# Fitting a nanobody to a DUF551 domain

The surface this nanobody covers is a patch of strands and loops on a DUF551 domain-containing protein from a Desulfobacterales bacterium. It offers aromatic rings, aliphatic side chains and charges of both signs.

Target sequence: MTVWTETWPEGDGDWYWFYGSPHGEKENVLMPVRVWKKTHGGFIYRADEVFIVPGVAKGVWVPMTLPEVPEEK

Starting nanobody: QVQLQESGGGLVQAGGSLRLSCTASGRTSSITKNGWFRQAPGKDREFVAAIRRSGSILDNAGSVKGRFTISRDNAKNTVYLQMNSLKPEDTAVYYCAALADDDDKDGAYDLYWGQGTQVTVSS

Predicted complex (target, then binder):
């Protein structure tokens, strides 16, 4: 079962689903976000066409289940 | 890396206007998006407006729609926030932000902030 959390992810190159308002005011959207750990501390949250900033974006997170890649032969 | 410097803040009467500037230096060609955020004392930082490198508007906060306009001048590596019809509620430190491609990792971004500029709107 998928369990959504308000805890912001701390992955490094990992993908998550974000369900919420990226800029804090508008209707909720479901979007993929990739998260990296910064060399000097903290995390960056990458999503297309928006800023995802802790304290500004309002929403919930779940790790994205990724498919296995095809076997190389 | 990217450095951002805001300017143009100050004290203004309600109903007045200000134009904020955010000048980027360093690896400015890596910037893909720019934005303005603001933070009043004791409150969370909030989104104001965002613009793509192309100059098209990404978004505006509802509280400033129709009053504030984000724009950019790529030749000057500068992003502007034109603030009209200012209200006391607009009083805050305004921060510019840039999202930039990371040199070291495919698909990674870095988020850069300026140091902020104070805007104070008197009633």
């Amino acid at each position: 079962m998928t369990v959504w959390t308000e805890t912001w992810p701390e992955g490094d190159g990992d993908w998550y689903w974000f369900y919420g308002s990226p800029h804090g005011e508008k209707e909720n959207v479901l979007m993929p976000v990739r998260v990296w750990k910064k060399t000097h501390g903290g995390f960056i949250y990458r999503a297309d066409e928006v800023f995802i900033v802790p304290g500004v974006a309002k929403g919930v997170w779940v790790p994205m289940t990724l498919p296995e890649v095809p076997e190389e032969k | 890396q990217v450095q951002l410097q805001e300017s143009g803040g100050g004290l203004v009467q309600a109903g007045g206007s200000l134009r904020l500037s955010c000048t980027a230096s360093g690896r400015t060609s890596s910037i893909t998006k720019n934005g303005w955020f603001r933070q009043a004392p004791g409150k969370d930082r909030e989104f104001v407006a965002a613009i793509r490198r192309s100059g098209s508007i990404l978004d505006n906060a509802g509280s400033v729609k129709g009053r504030f306009t984000i724009s950019r001048d790529n030749a000057k590596n500068t992003v502007y926030l034109q603030m009209n019809s200012l209200k006391p509620e607009d009083t805050a430190v305004y921060y510019c932000a840039a999202l930039a491609d990371d040199d070291d990792k495919d698909g990674a971004y870095d988020l850069y902030w300026g140091q902020g500029t104070q805007v104070t709107v008197s009633s």

Numbering runs sequentially along each chain, without an antibody numbering scheme. Every structure and every change in binding here is computed, and none is measured.

At the start, the binder's framework and CDR2 meet target His23, Glu25 and Lys26. CDR1 and CDR2 face target Glu49, several binder side chains surround target Phe51, and CDR3 reaches target Trp36 and Arg46. Each candidate edits the reference, the best design up to that point, and is compared with it.

## Ala108Gln and Asp110Tyr

In CDR3, Ala108 rests on target Trp36, while Asp110 only grazes target Ile44. Is this candidate a stronger or weaker binder than the reference?

Prediction: Stronger. Gln108 hydrogen-bonds to the backbone of target Lys37 and Thr39 and lies against Lys38. Tyr110 covers target Ile44 and Arg46 and hydrogen-bonds to the Ala47 backbone. The longer side chains probably reach surface the short ones leave unused, though their shares cannot be separated. Both edits enter the reference.

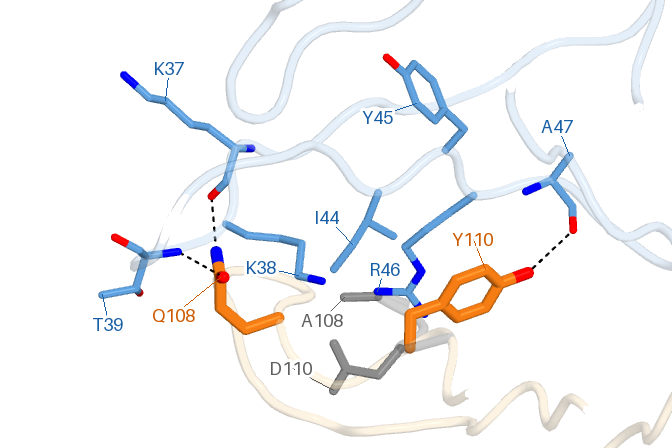
Ala108Gln and Asp110Tyr near target Lys37, Thr39, Ile44 and Arg46, with old side chains gray, new ones orange and target residues blue. Each close-up shows one of several predicted models, with close polar atoms joined by dashes; the discussion ignores those that don't recur across predictions.

## Thr32Gly and Lys33Ser

In CDR1, Thr32 has no lasting target contact, and Lys33 forms a salt bridge with target Glu49. Suppose we can afford only candidates that improve binding. Does this one qualify?

Prediction: It qualifies; binding goes up. Gly32 makes no steady contact either, while Ser33 hydrogen-bonds to the backbone of target Glu49. Binder Arg52 and Leu99 now also lie against that glutamate. A smaller residue may let its neighbors close in, although glycine's flexibility could contribute too. Both edits are carried forward.

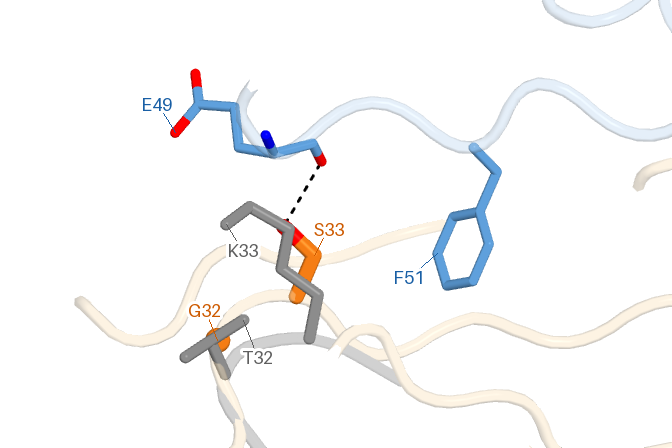
Lys33Ser and Thr32Gly with target Glu49 and Phe51.

## Asp59Glu and Leu111Phe

Asp59 in CDR2 hydrogen-bonds to target His23 and pairs with the charge of Lys26. Leu111 in CDR3 touches target Phe51. Are these edits likely to make the binder stickier?

Prediction: No, likely about unchanged. Glu59 keeps the bond to target His23 but loses Lys26, while Phe111 touches both target Phe51 and Val53. These conservative edits may each be tolerated, or a gain may offset a loss. The reference stays as it is.

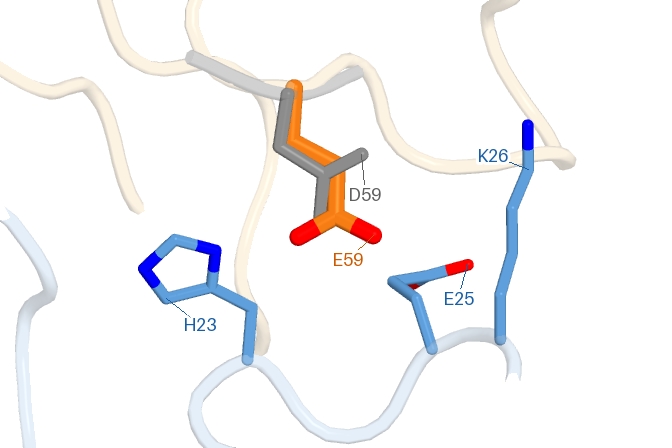
Asp59Glu with target His23, Glu25 and Lys26.

## Leu99Asn and Leu111Gln

Both CDR3 leucines touch target Phe51, and Leu99 also meets Glu49 and Val50. True or false: these edits strengthen binding.

Prediction: False; binding gets much weaker. The candidate has no reliable placement on the target, so new contacts cannot be read. Polar amides are probably poor replacements for the hydrocarbon around an aromatic ring.

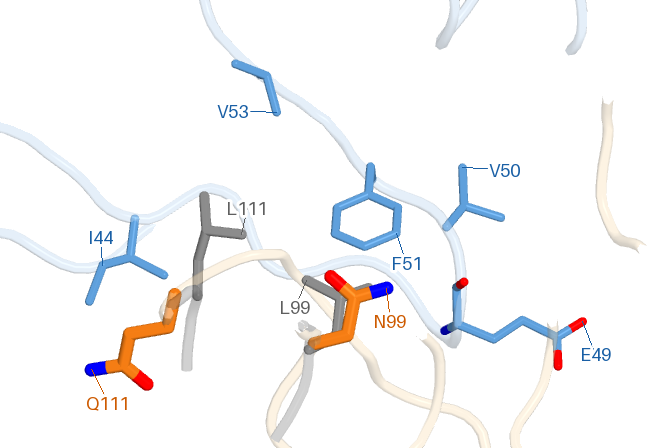
Leu99Asn and Leu111Gln laid onto the reference pose, near target Val50 and Phe51.

## Ser33Tyr and Tyr109Pro

Ser33 bonds to the backbone of target Glu49, and Tyr109 in CDR3 just brushes target Ile44. Should we prioritize this candidate when choosing binders to make?

Prediction: No, move it down the list; binding falls sharply. No dependable complex emerges. Tyrosine may crowd the space serine occupies, and proline may bend CDR3 out of shape.

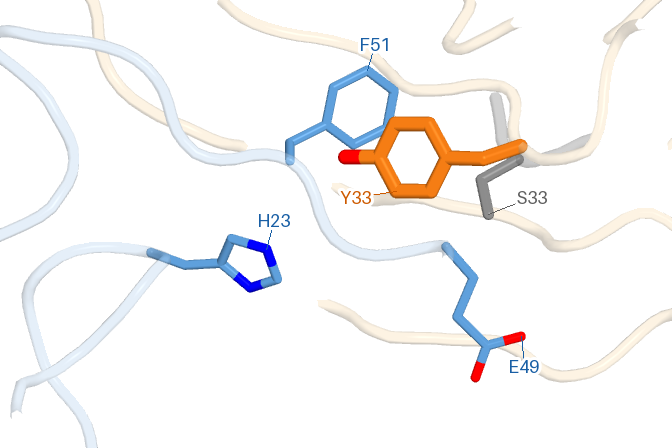
Ser33Tyr laid onto the reference pose, near target Glu49 and Phe51.

## Leu99Glu and Asp101Tyr

Leu99 lies across target Glu49, Val50 and Phe51. Nearby in CDR3, Asp101 forms a salt bridge with target Arg46. Is the candidate stronger or weaker than the reference?

Prediction: Far weaker. The binder repositions, Tyr101 finds no steady partner, and Glu99 takes over the salt bridge with target Arg46 while still touching Phi51's ring. Replacing the bridge is evidently not enough, perhaps because it puts charge in a hydrophobic spot.

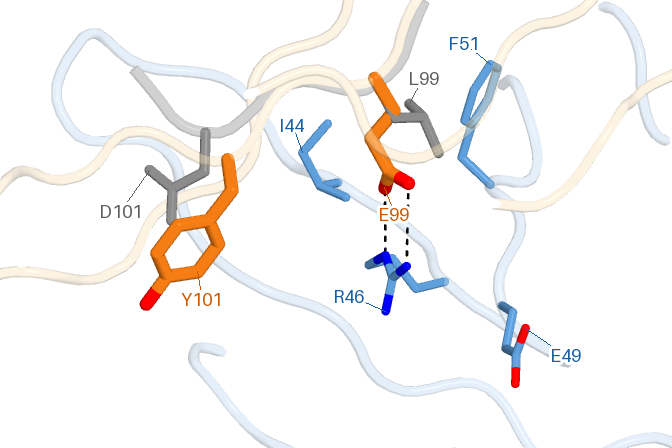
Leu99Glu and Asp101Tyr with target Arg46 and Phe51, the old binder laid onto the new pose.

## Asn34Tyr and Asp59Trp

Asn34 in CDR1 skims target Phe51, and Asp59 engages target His23 and Lys26. On a budget reserved for improved binding, does this pair make the cut?

Prediction: It does not; binding drops steeply. Tyr34 still only skims the ring. Trp59 bonds to the backbone of target His23 and touches Glu25, but binder Asn60 and Gly62 lose their backbone hydrogen bonds to target Lys26 and Glu25. The bulky indole may pry this edge apart.

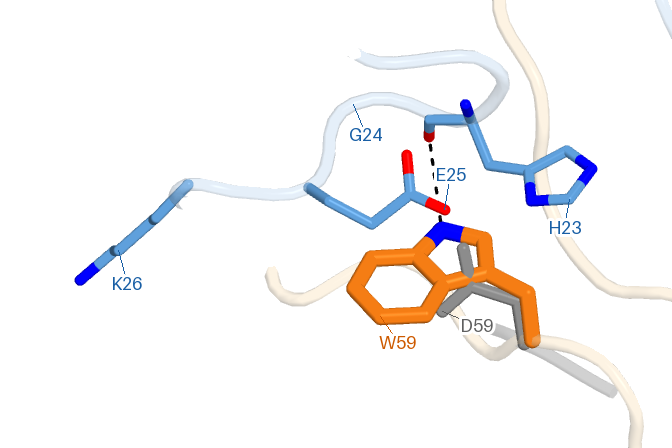
Asp59Trp with target His23, Glu25 and Lys26.

## Arg52Lys and Leu58Gln

Both CDR2 residues lie against target Glu49, and Arg52 also forms a salt bridge with it. Is this pair likely to make the binder stickier?

Prediction: No, likely much less sticky. Lys52 hardly reaches target Glu49, while Gln58 hydrogen-bonds to its backbone. Lysine keeps the charge but lacks arginine's reach and flat guanidinium group, which may matter here. Losing the leucine could hurt as well.

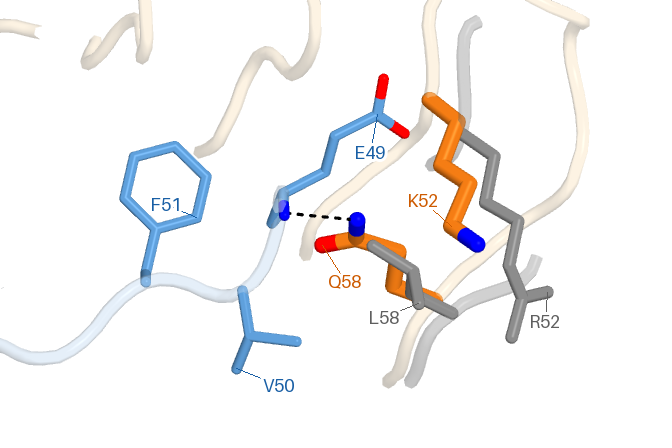
Leu58Gln and Arg52Lys with target Glu49, Val50 and Phe51.

## Asp101Val and Gln108Asn

Asp101 pairs with target Arg46, and Gln108 holds the target stretch from Lys37 to Thr39. True or false: this candidate binds more tightly.

Prediction: False; binding weakens greatly. Val101 makes no stable contact, and Asn108 bonds to target Trp36 instead. Binder Tyr110 also leaves target Arg46. Valine cannot form the salt bridge, and asparagine is probably too short for glutamine's partners.

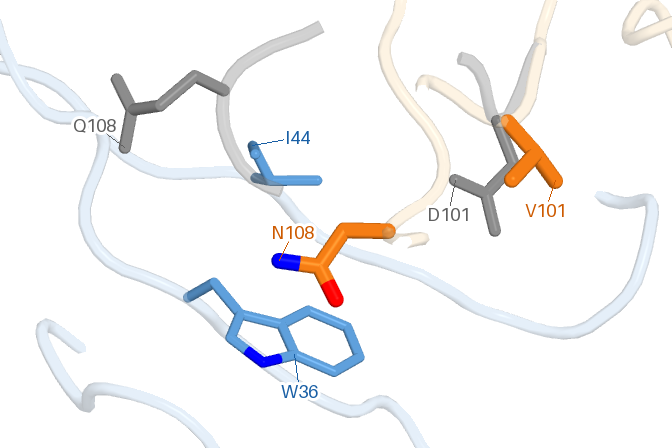
Gln108Asn and Asp101Val with target Trp36 and Ile44, the old binder laid onto the new pose.

## Ser33Phe and Leu58Asn

Ser33 bonds to the backbone of target Glu49, and Leu58 leans on the same residue. Does this candidate deserve priority?

Prediction: No; binding falls a long way. How the binder would sit is uncertain. As with tyrosine, a ring at position 33 may not fit, though the polar replacement for Leu58 could share the blame.

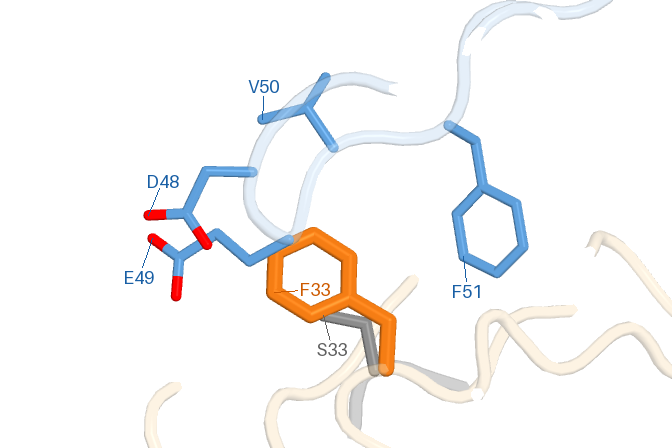
Ser33Phe laid onto the reference pose, near target Glu49 and Phe51.

## Ala97Met and Tyr110Glu

Ala97 in CDR3 touches target Phe51, while Tyr110 spans target Ile44, Arg46 and Ala47. Stronger or weaker than the reference?

Prediction: Much weaker. Met97 still meets target Phe51, and Glu110 keeps Ile44 and gains a salt bridge with target Lys38. But the binder settles differently, and position 110 loses target Arg46 and Ala47. The new charge pair probably cannot replace the ring's broad contact, and methionine may add crowding.

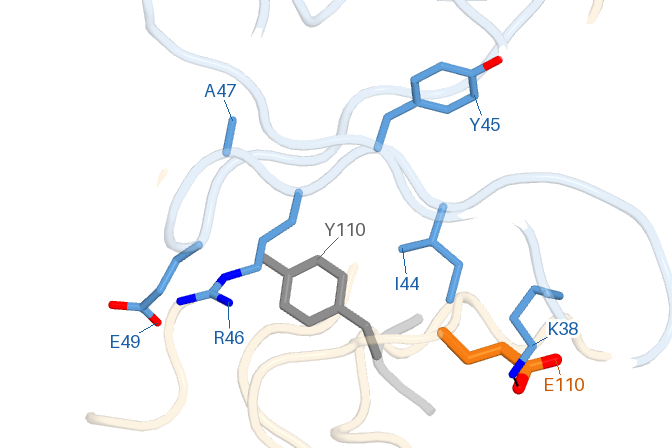
Tyr110Glu with target Lys38, Ile44, Arg46 and Ala47.

## Leu58Ile and Asp101Tyr

Leu58 rests on target Glu49, and Asp101 pairs with target Arg46. If only better binders earn funding, does this one qualify?

Prediction: It does not; binding goes down sharply. Ile58 preserves its contact, whereas Tyr101 has no steady one, and binder Gln108 lets go of target Thr39. The lost salt bridge is the likelier cause, although neither edit is tested alone.

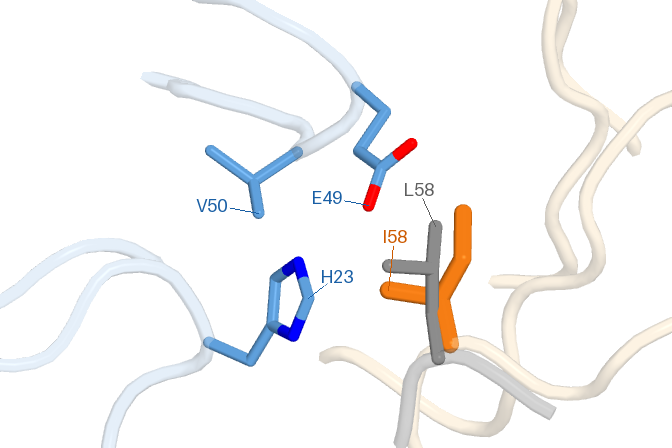
Leu58Ile with target His23, Glu49 and Val50.

## Asp101Asn and Asp106Tyr

In CDR3, Asp101 pairs with target Arg46 and Asp106 sits against target Trp36. Will the binder become stickier?

Prediction: No, likely far less sticky. Neither new residue keeps hold of the target, and binder Tyr110 slips off target Arg46. Asparagine is close to aspartate in shape, which suggests that charge matters at 101, but the edit at 106 clouds the comparison.

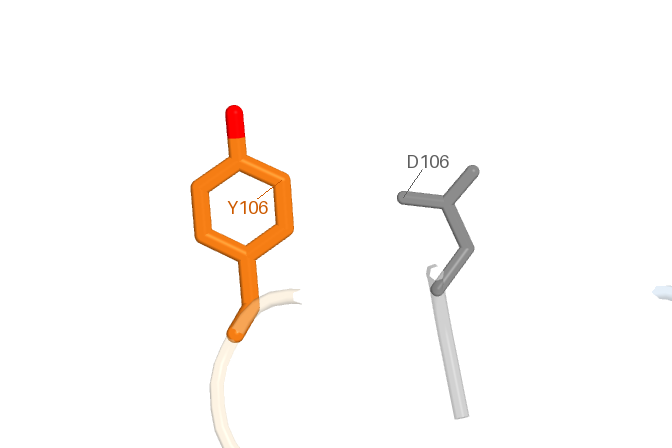
Asp106Tyr, the old binder laid onto the new pose, with no target residue close enough to draw.

## Ser33Asn and Gly107Tyr

Ser33 bonds to the backbone of target Glu49. Gly107 in CDR3 lightly brushes target Trp36, Ile44 and Arg46. True or false: these edits improve binding.

Prediction: False; binding gets far weaker. Asn33 keeps the bond and adds target Phe51, but Tyr107 finds no lasting contact. The binder moves, and its Arg52 and Leu99 no longer lie snugly against target Glu49. Added bulk at either position could be responsible.

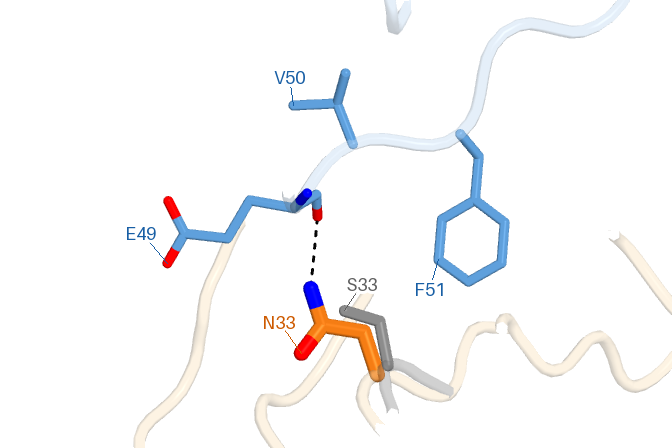
Ser33Asn with target Glu49, Val50 and Phe51.

## Ser33Val and Gly35Leu

In CDR1, Ser33 bonds to the target Glu49 backbone, and Gly35 grazes target Phe51. Should this candidate be made ahead of others?

Prediction: No; binding falls steeply. The modelled complex is too uncertain to show contacts. Valine lacks serine's hydroxyl, and leucine may take up space that target Phe51 needs.

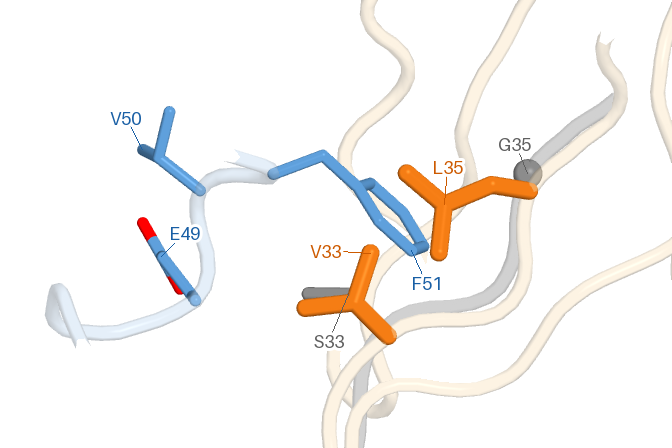
Ser33Val and Gly35Leu laid onto the reference pose, near target Glu49 and Phe51.

## Asp59Tyr and Tyr110Val

Asp59 holds target His23 and Lys26, and Tyr110 covers target Ile44 and Arg46. Does the candidate bind more strongly or more weakly?

Prediction: Far more weakly. Tyr59 loses steady contact, and Val110 scarcely reaches target Ile44. The binder shifts, breaking the salt bridge from its Arg52 to target Glu49. Weakening two separate anchors probably unsettles the interface between them.

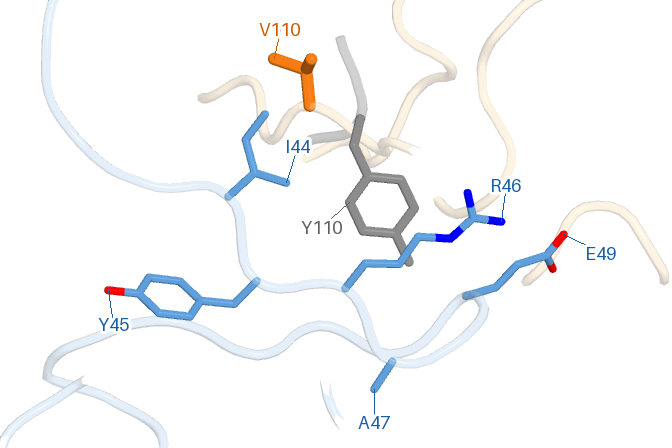
Tyr110Val with target Ile44, Arg46 and Ala47.

## Asp59Met and Asp106Ile

Asp59 engages target His23 and Lys26, while Asp106 touches target Trp36. With money only for gains in binding, do we take this one?

Prediction: We do not; binding drops greatly. Neither hydrophobic replacement stays in contact, and the displaced binder loses the salt bridge from Arg52 to target Glu49. Methionine seems a poor match for the polar partners of position 59, though isoleucine may also disturb CDR3.

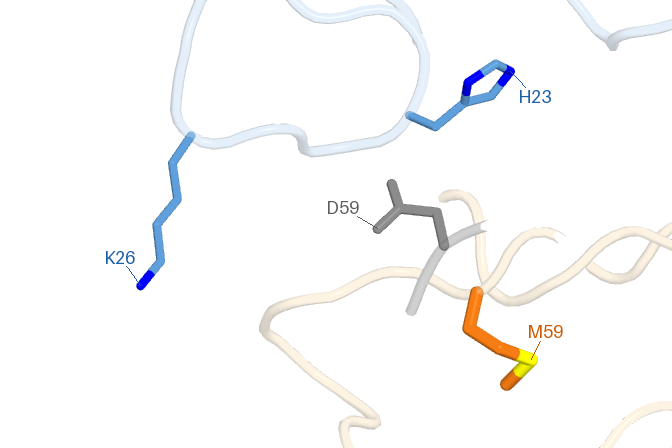
Asp59Met with target His23 and Lys26.

## Leu58Gly and Asp59Tyr

These CDR2 neighbors face different partners, Leu58 meeting target Glu49 and Asp59 meeting target His23 and Lys26. Is the candidate likely to be stickier?

Prediction: No, likely much less so. Gly58 loses contact, and Tyr59 touches target His23 without a hydrogen bond. The binder shifts, and its Asn60 and Gly62 lose their backbone bonds to the target. This echoes the other candidates with a ring at 59, suggesting that bulk disrupts this edge.

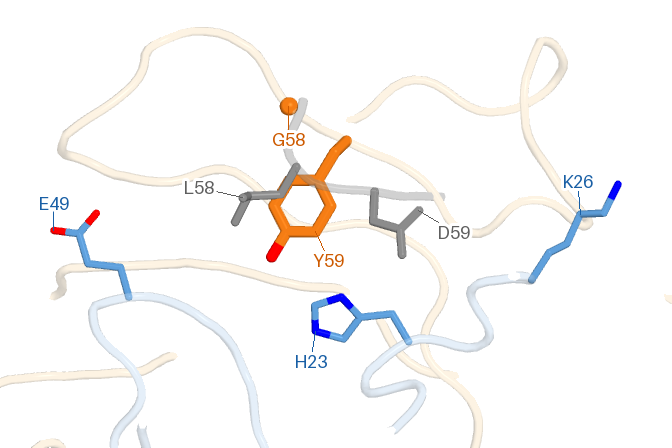
Asp59Tyr and Leu58Gly with target His23, Lys26 and Glu49.

## Asp101Ile and Tyr110Met

Asp101 and Tyr110 both contact target Arg46, and Tyr110 also reaches Ile44 and Ala47. True or false: these edits strengthen binding.

Prediction: False; binding is much weaker. Ile101 has no steady partner, and Met110 retains only target Ile44. Target Arg46 thus loses both a countercharge and an aromatic neighbor, a plausible reason for the fall.

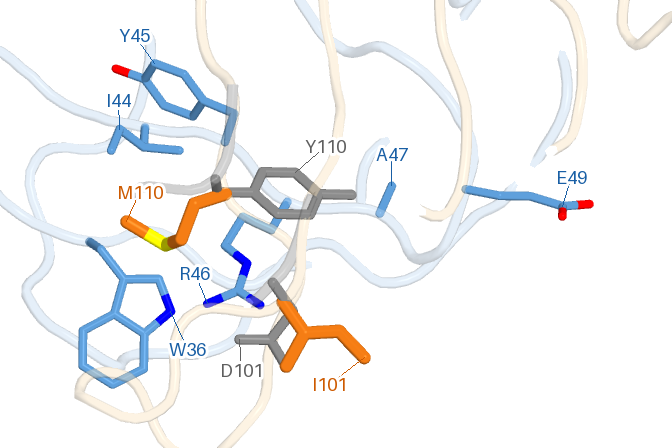
Tyr110Met and Asp101Ile with target Ile44, Arg46 and Ala47.

## The resulting design

The best design carries Thr32Gly, Lys33Ser, Ala108Gln and Asp110Tyr. It is predicted to bind far better than the start, with a confidently modelled interface.

Final nanobody: QVQLQESGGGLVQAGGSLRLSCTASGRTSSIGSNGWFRQAPGKDREFVAAIRRSGSILDNAGSVKGRFTISRDNAKNTVYLQMNSLKPEDTAVYYCAALADDDDKDGQYYLYWGQGTQVTVSS

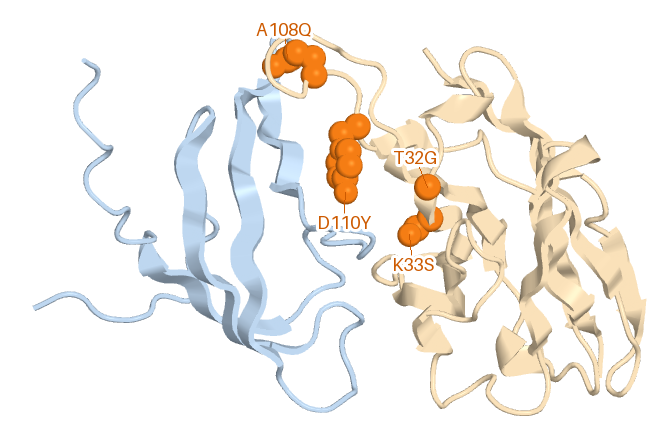
The final complex, target pale blue and binder pale orange, with side chains that differ from the start as orange spheres.

## What does this target want?

Because the edits come in pairs, preferences at single positions remain inferences. Around target Phe51 and Val53, the predictions favor a hydrophobic surface built from binder Phe37, Ala50, Ala97, Leu99, Leu111 and Trp113, with phenylalanine apparently tolerated at 111. At target Glu49, they favor a small hydrogen-bonding serine at binder position 33, supported by Arg52 and Leu58.

In CDR3, they favor aspartate at 101 and tyrosine at 110 to hold target Arg46, with glutamine at 108 to reach the target backbone at Lys37 and Thr39. At binder position 59, they favor an acid that hydrogen-bonds to target His23, although the salt bridge to Lys26 appears dispensable.

The predictions argue against rings at binder positions 33 and 59, polar residues at 99, loss of the charge at 101, and bulk in place of Gly35 or Gly107. A new salt bridge or hydrogen bond is not expected to help when established contacts are lost to make it.